The starting design is a 126-residue nanobody (VHH) against an HTH hxlR-type domain-containing protein from Candidatus Kaiserbacteria. All structures and binding effects here are computed, not measured, and may be mistaken.

Target: MQEKMPAVCIDCPTSRVARVAGDFWLILIIRALLERTKRFSELHQELAGISTRTLSQKLDRAALEGLIERVEFAELPPRVEYSLTKKGKEFKKVVKAMESLAPLYEAECKNICIA

Starting design: QVQLVESGGGLVQPGGSLRLSCAASGSSDDAWFMGWYRQAPGKQRELVAHISFSGNAYYADSVKGRFTISRDNAKNTVYLQMNSLKPEDTAVYYCNESADGGTADGGEAGGEYDSWGQGTQVTVSS

Folding the sequences together gives this model.
């Protein structure tokens, strides 16, 4: 196979962050936690439409990526809360940039396809 | 959508032992806490033990030193080793999964973030 092959930017800096910033639920979880530490139920209620399974999976991934931490409280019964790490808080810049673009999409009212 | 199946209940004499197990099926990764509650006739359901996905165990004072909870995350199964059983331990034991953990109020029984088994009877009779 010799012809021109499409170039793929595998190791570009943008693509490394896009794995987080381009994940619909993951970036919204980060946004929710920028406000304060929250319980699973609070995150589920704020992220309307997410399933508990998907929320759990995204929280697991966020923890593996070093973006959040779980804090267990040893009351009886015990509880768990989620907070951003220092690395996770750096995504405030990304959230702010996304929000600055939001008016571009609201300008097309006829594209509000709410049944 | 998660189904919890308990086993291992039964009748034992005081001082005896039982081992309960509970396997979760359906949604394998959304429960940070698994554990056991119990309910004696005419009493409120009470926590016996919880164990987190990271392996931290939490026990009611009434069972500390006698009961041991453990968890196999690969099988989504929780175990309760009950030693030195007393008549006061007689109850229906319910397996529980909780994404949020315990809050006494609106989330106890039938809460959206909790799943419950149908229960297994433990009777300690002299």
């Amino acid at each position: 196979m010799q012809e021109k092959m499409p170039a793929v930017c595998i190791d570009c800096p943008t693509s490394r962050v896009a794995r987080v910033a381009g994940d619909f639920w993951l970036i919204l979880i980060i946004r929710a936690l920028l406000e304060r530490t929250k319980r699973f139920s609070e995150l589920h209620q704020e992220l309307a439409g997410i399933s508990t399974r998907t929320l759990s999976q995204k929280l697991d991934r966020a923890a593996l990526e070093g973006l959040i931490e779980r804090v267990e409280f040893a009351e009886l019964p015990p509880r768990v809360e989620y907070s951003l790490t220092k690395k996770g808080k750096e995504f405030k810049k990304v959230v702010k940039a996304m929000e600055s673009l939001a008016p571009l999409y609201e300008a097309e009212c006829k594209n509000i396809c709410i049944a | 959508q998660v189904q919890l199946v308990e086993s291992g209940g039964g009748l034992v004499q005081p001082g005896g032992s039982l081992r309960l197990s509970c396997a979760a099926s359906g949604s394998s990764d959304d429960a940070w806490f698994m554990g056991w509650y119990r309910q004696a006739p005419g009493k409120q359901r009470e926590l016996v033990a919880h164990i987190s996905f990271s392996g931290n165990a939490y026990y009611a004072d009434s069972v500390k030193g006698r009961f041991t909870i453990s968890r196999d995350n690969a099988k989504n199964t929780v175990y309760l080793q009950m030693n030195s059983l007393k008549p006061e331990d007689t109850a229906v034991y319910y397996c529980n999964e909780s994404a949020d953990g315990g809050t006494a109020d609106g989330g106890e029984a039938g809460g959206e973030y909790d799943s419950w088994g149908q229960g297994t009877q433990v009777t300690v009779s002299s």

Numbering runs sequentially along each chain, not by an antibody scheme. The binder's CDR1 reaches a target helix at T52 and S56, and lays W32 and F33 across the target's strands. Its CDR2 surrounds target E72 with hydrogen bonds from S52, S54, N56 and Y58, while framework L47 rests on the target's L76–P78 loop. CDR3 meets target R39, F40, S41 and H44. Each mutant is built on and compared with the template, the best design so far.

## F33M/A99S

Binder F33 packs on target P78, R79 and V80, and binder A99 on target F40. The pair is predicted to underperform the template by a wide margin, and no reliable pose emerges. Flexible methionine may replace the ring poorly, or serine may be too polar beside F40; the two effects cannot be separated.

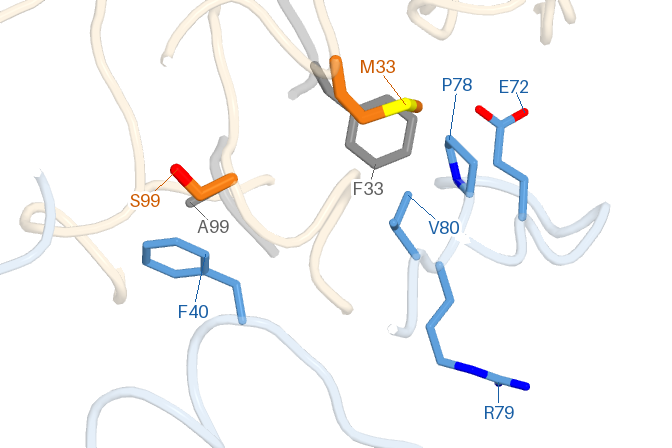
F33M/A99S near target F40, P78, R79 and V80, with old side chains gray, new ones orange and target residues blue. Only one of the repeated predictions is pictured each time, with dashes for its possible hydrogen bonds; the description keeps to bonds found in a majority of the models.

## W32Y

Binder W32 lies against target R70, E72 and V80 and hydrogen-bonds to E72. The model says W32Y weakens the interface. Tyrosine keeps all these contacts, though binder D29 now sits near the like-charged target D60. That repulsion or the smaller ring could account for the loss.

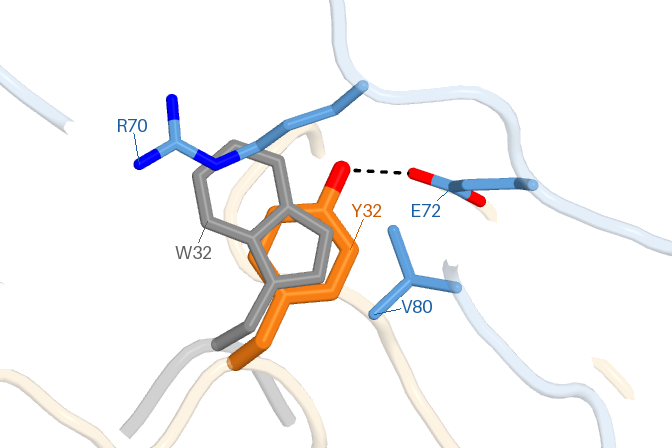
W32Y with target R70, E72 and V80.

## Y113Q

Binder Y113 covers target F40, S41, H44 and T52 and hydrogen-bonds to H44. Under Y113Q, predicted affinity falls sharply, and the binder cannot be placed with confidence. Glutamine can form hydrogen bonds but lacks the broad aromatic face this patch probably needs.

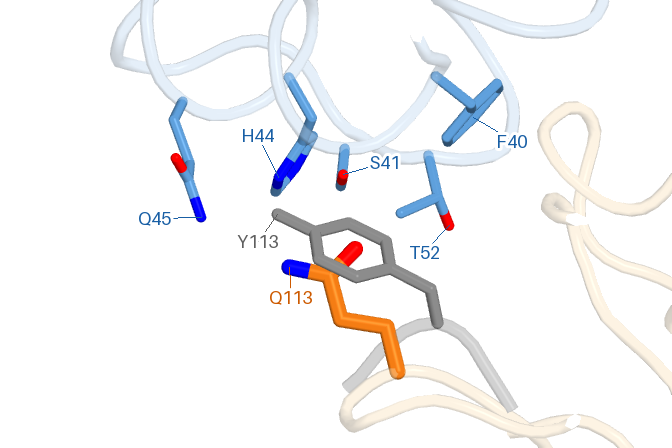
Y113Q overlaid on the template's pose, with target F40, S41, H44 and T52.

## Y59N/G102F

Binder Y59 only grazes target L76, while binder G102 shares a backbone hydrogen bond with target P78. In the prediction, this mutant falls far short of the template, with no dependable pose. Phenylalanine may crowd a turn suited to glycine, though losing Y59 could also unsettle the binder.

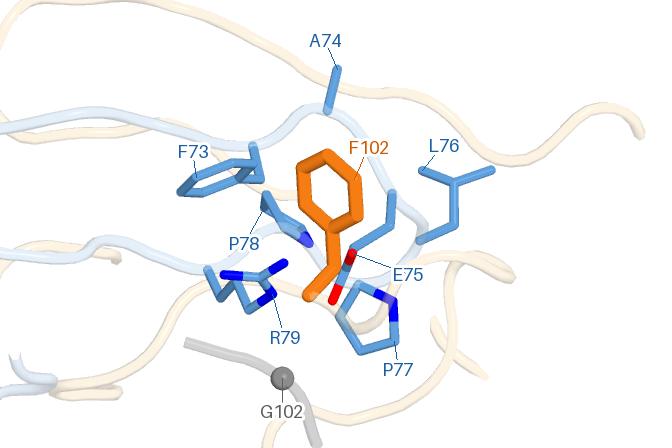
G102F overlaid on the template's pose, beside the target segment from F73 to R79.

## D29R

Binder D29 makes a backbone hydrogen bond with target S56. Modelling indicates that D29R strengthens the interface. Arginine keeps that bond and adds a salt bridge to target D60, while binder D30 gains packing on target R53. Pairing with the acidic D60 apparently outweighs the new proximity to positive target R70. D29R enters the template.

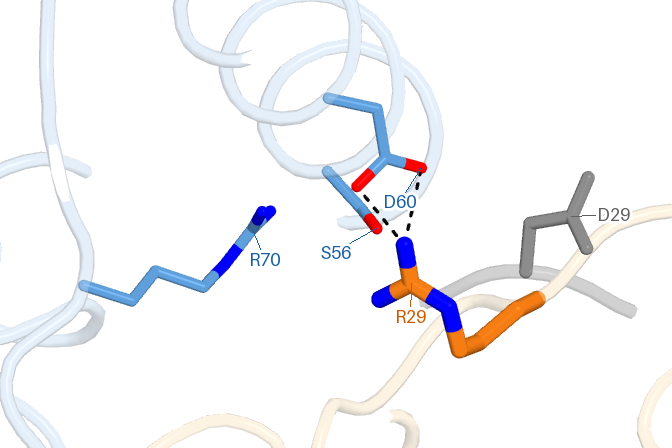
D29R with target S56, D60 and R70.

## D100E

Binder D100 forms a salt bridge with target R39 and hydrogen bonds along R39, F40 and S41. With D100E, expected affinity moves downward. Glutamate retains the salt bridge but loses the bond to the F40 backbone, and binder D30 shifts its packing from target R53 to S56. The shorter acid seems to fit this network better.

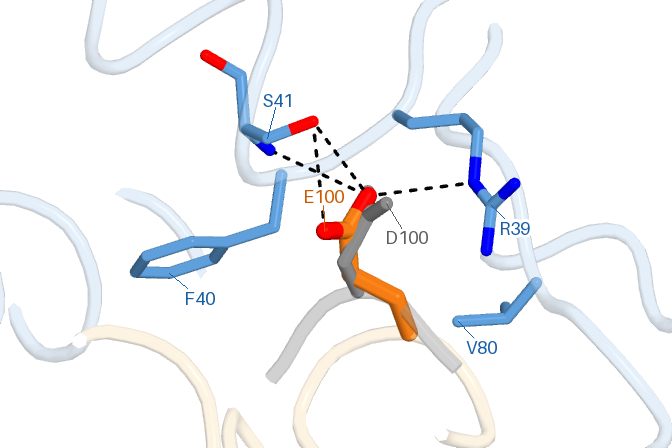
D100E with target R39, F40, S41 and V80.

## S28P

Binder S28 hydrogen-bonds to target R53. S28P is predicted to roughly match the template. Proline still bonds to R53, through its backbone, which suggests the serine hydroxyl is dispensable. The template keeps S28.

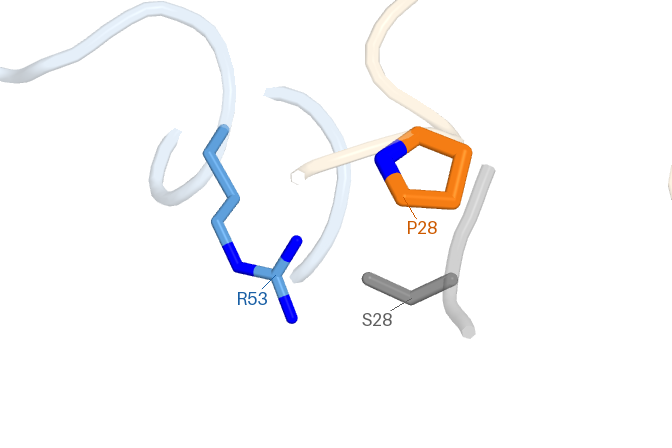
S28P with target R53, the earlier binder overlaid on the new pose.

## H50T/G101Y

Binder H50 packs on target P78, and binder G101 only brushes target R39, P78 and R79. According to the model, the pair tightens the interface. T50 stays on P78, and Y101 packs on target P77 and P78. Binder D30 gains a backbone bond to target S56 and binder N56 packs on target E72, while binder D100 gives up backbone-mediated bonds to target R39 and F40.

Aromatic rings stack well on proline, and the smaller threonine may make room, but neither substitution is tested alone. Both join D29R in the template.

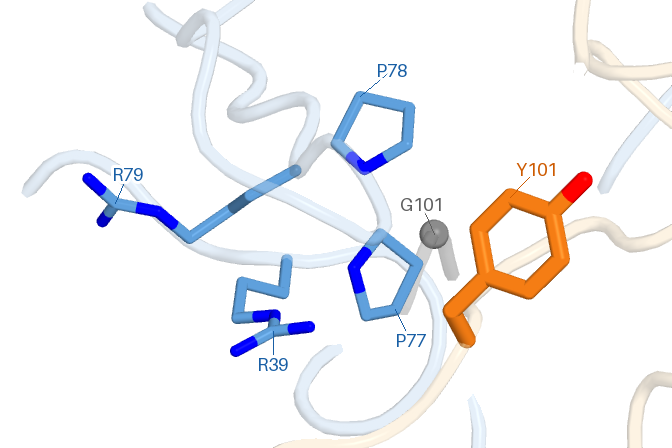
G101Y with target R39, P77, P78 and R79.

## R29Y/N56Y

Binder R29 pairs with target D60, and binder N56 hydrogen-bonds to and packs on target E72. Under R29Y/N56Y, computed affinity drops steeply, leaving no trustworthy pose. Tyrosine cannot preserve the salt bridge, and a second bulky ring may disrupt the polar cluster around E72. Either could be responsible.

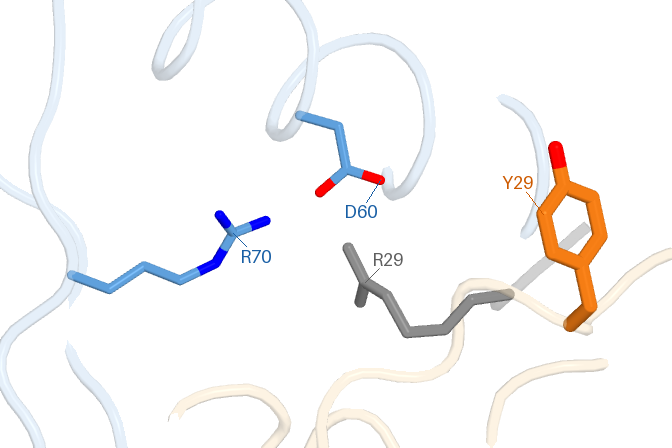
R29Y overlaid on the template's pose, with target D60 and R70.

## R29E/T50H

Binder R29 bridges to target D60, and binder T50 rests on target P78. This set is predicted to trail the template badly, and its placement is uncertain. Glutamate would face D60 with the same charge. Histidine was tolerated at position 50 earlier, but that was before Y101 arrived, so it may share the blame.

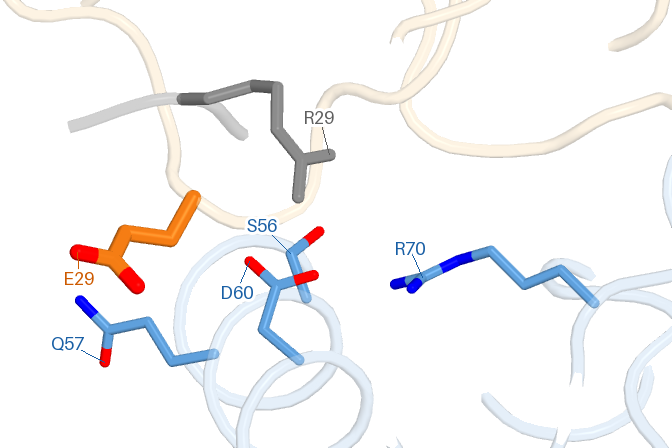
R29E overlaid on the template's pose, with target S56, Q57, D60 and R70.

## T50L/Y59F

Binder T50 contacts target P78, and binder Y59 lies at the fringe of target L76. The model has this pair greatly weakening the interface. F59 remains marginal, and L50 reaches both target P77 and P78. However, binder Y101 loses P78, and binder S28 and D30 lose their polar links to target R53. Leucine may compete with Y101 for the prolines, although Y59F could contribute.

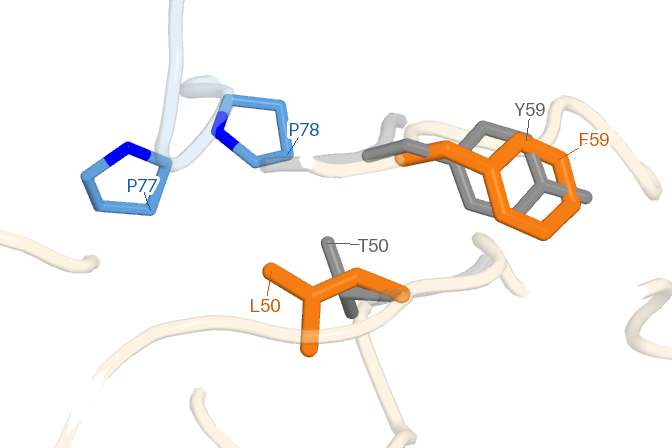
T50L/Y59F with target P77 and P78.

## Y113L

Binder Y113 spans target F40, S41, H44 and T52. With Y113L, predicted affinity moves far downward. Leucine holds only F40 and S41 and cannot hydrogen-bond to H44. Binder D30 also loses its bonds to target R53 and S56, and binder N56 its packing on target E72. Hydrophobicity alone appears insufficient here.

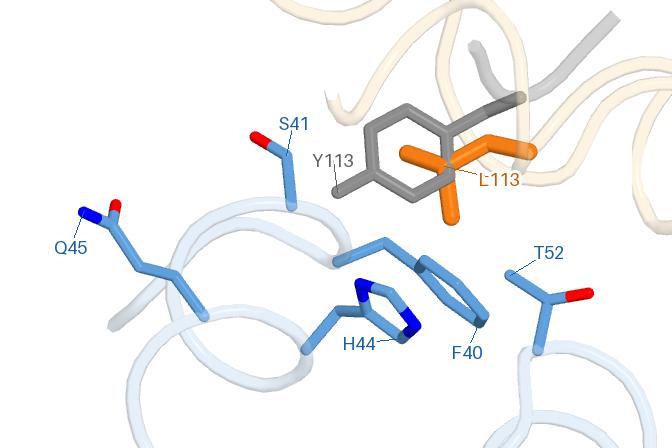
Y113L with target F40, S41, H44 and T52.

## F33L/D100N

Binder F33 now packs on target P78 and V80, and binder D100 binds target R39 and S41. The double mutant is expected to perform far below the template, and the model settles on no convincing pose. Asparagine removes the charge that pairs with R39, while leucine removes an aromatic ring, so the cause is ambiguous.

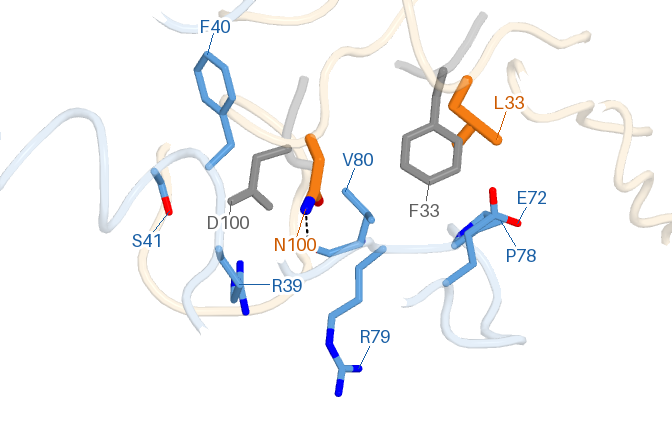
F33L/D100N with target R39, S41, P78 and V80.

## F33L

Here only binder F33, the ring on target P78 and V80, changes. The model says F33L severely weakens the interface, again without a credible pose. This substitution alone could explain the previous result, leaving the effect of D100N unknown. Together with the F33M mutant, it suggests that this site needs a flat aromatic side chain.

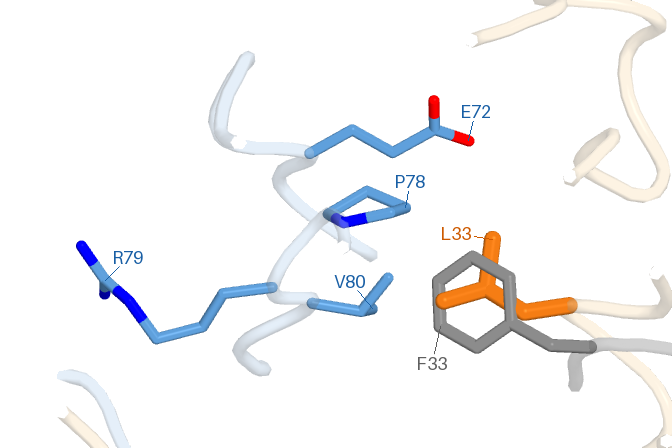
F33L with target E72, P78, R79 and V80.

## W32Y/Y113H

Binder W32 packs on target R70 and V80 and bonds to E72; binder Y113 covers the target patch from F40 to T52. Under W32Y/Y113H, computed affinity declines. Y32 preserves tryptophan's contacts and also packs on E72. H113 keeps F40, S41 and the hydrogen bond to H44 but stops packing on H44 and T52, while binder D100 and T103 pick up target F40 and S41, respectively.

W32Y was already unfavorable alone, so histidine's share is unclear. The loss is milder than with Q113 or L113, perhaps because histidine offers both a ring and a hydrogen bond.

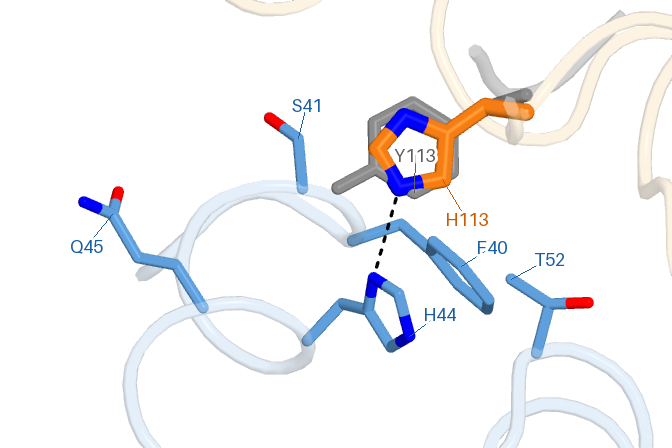
Y113H with target F40, S41, H44 and T52.

## S27Y/W32H

Binder S27 hydrogen-bonds to target R53, and binder W32 spans target R70, E72 and V80. The pair is predicted to underperform the template. Y27 packs on R53 instead of bonding to it, and H32 holds E72 and V80 but misses R70. Binder S28 loses R53, and binder R29 loses target D60, which the acidic binder D30 now approaches. Either substitution may have shifted CDR1 away from its polar partners.

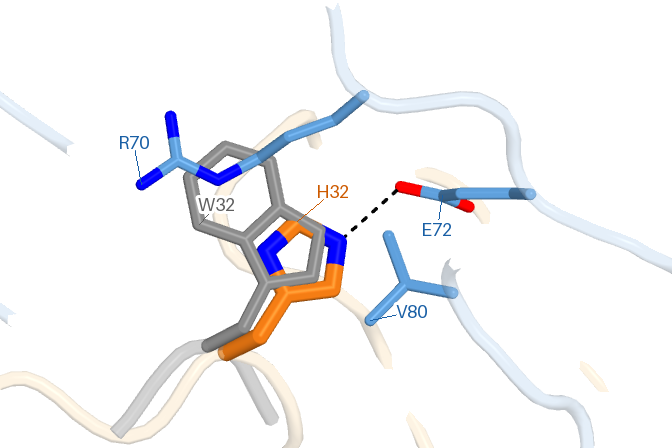
W32H with target R70, E72 and V80.

## S27N/G102A

Binder S27 bonds to target R53, and the backbone of binder G102 now bonds to target R39. In the model, this pair weakens the interface drastically, and no pose is well supported. Even a methyl group may disturb a backbone shape that favors glycine, but S27N cannot be ruled out.

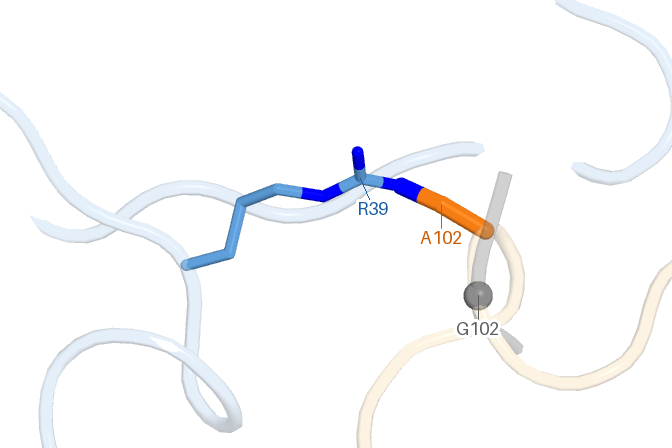
G102A with target R39.

## S27D/G102Y

The same binder residues change: S27, bonded to target R53, and G102, bonded to target R39. With S27D/G102Y, expected affinity falls a long way, and the binding geometry is unresolved. Aspartate might have complemented R53, so suspicion leans toward position 102. Every mutant replacing that glycine fares very poorly, though each carries another substitution.

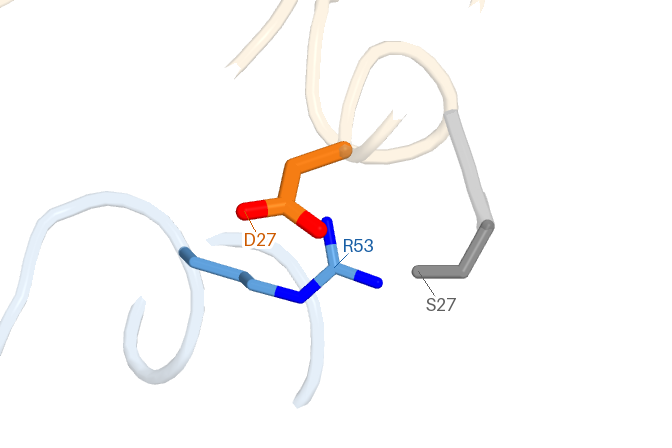
S27D overlaid on the template's pose, with target R53.

## The final design and the target's preferences

The best design carries D29R/H50T/G101Y. It is predicted to bind far better than the starting design, with a confidently modelled interface.

Final design: QVQLVESGGGLVQPGGSLRLSCAASGSSRDAWFMGWYRQAPGKQRELVATISFSGNAYYADSVKGRFTISRDNAKNTVYLQMNSLKPEDTAVYYCNESADYGTADGGEAGGEYDSWGQGTQVTVSS

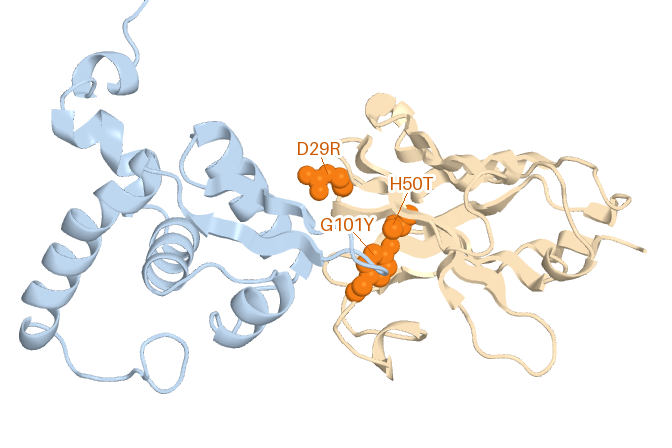
The final complex, with the target pale blue, the binder pale orange and side chains that differ from the start as orange spheres.

The predictions favor aromatic binder residues at the main packing sites: F33 on target P78 and V80, W32 across target R70, E72 and V80, and Y113 on target F40, S41, H44 and T52, with a hydrogen bond to H44. On the target's P77–P78 loop, they favor Y101 combined with the small T50.

Around these sites, the modelled interface rests on matched charges: binder R29 with target D60, binder D30 with target R53, and the short acid D100 with target R39. Binder S52, N56 and Y58 supply hydrogen bonds to target E72, though their individual importance is untested. Binder position 28 tolerates proline.

The predictions argue against smaller or non-aromatic side chains at binder positions 32, 33 and 113, an acid at 29, and a longer acid at 100. More tentatively, because the evidence comes from paired substitutions, they also discourage bulk at 50 alongside Y101, a large ring at 56, and replacing S27 or G102.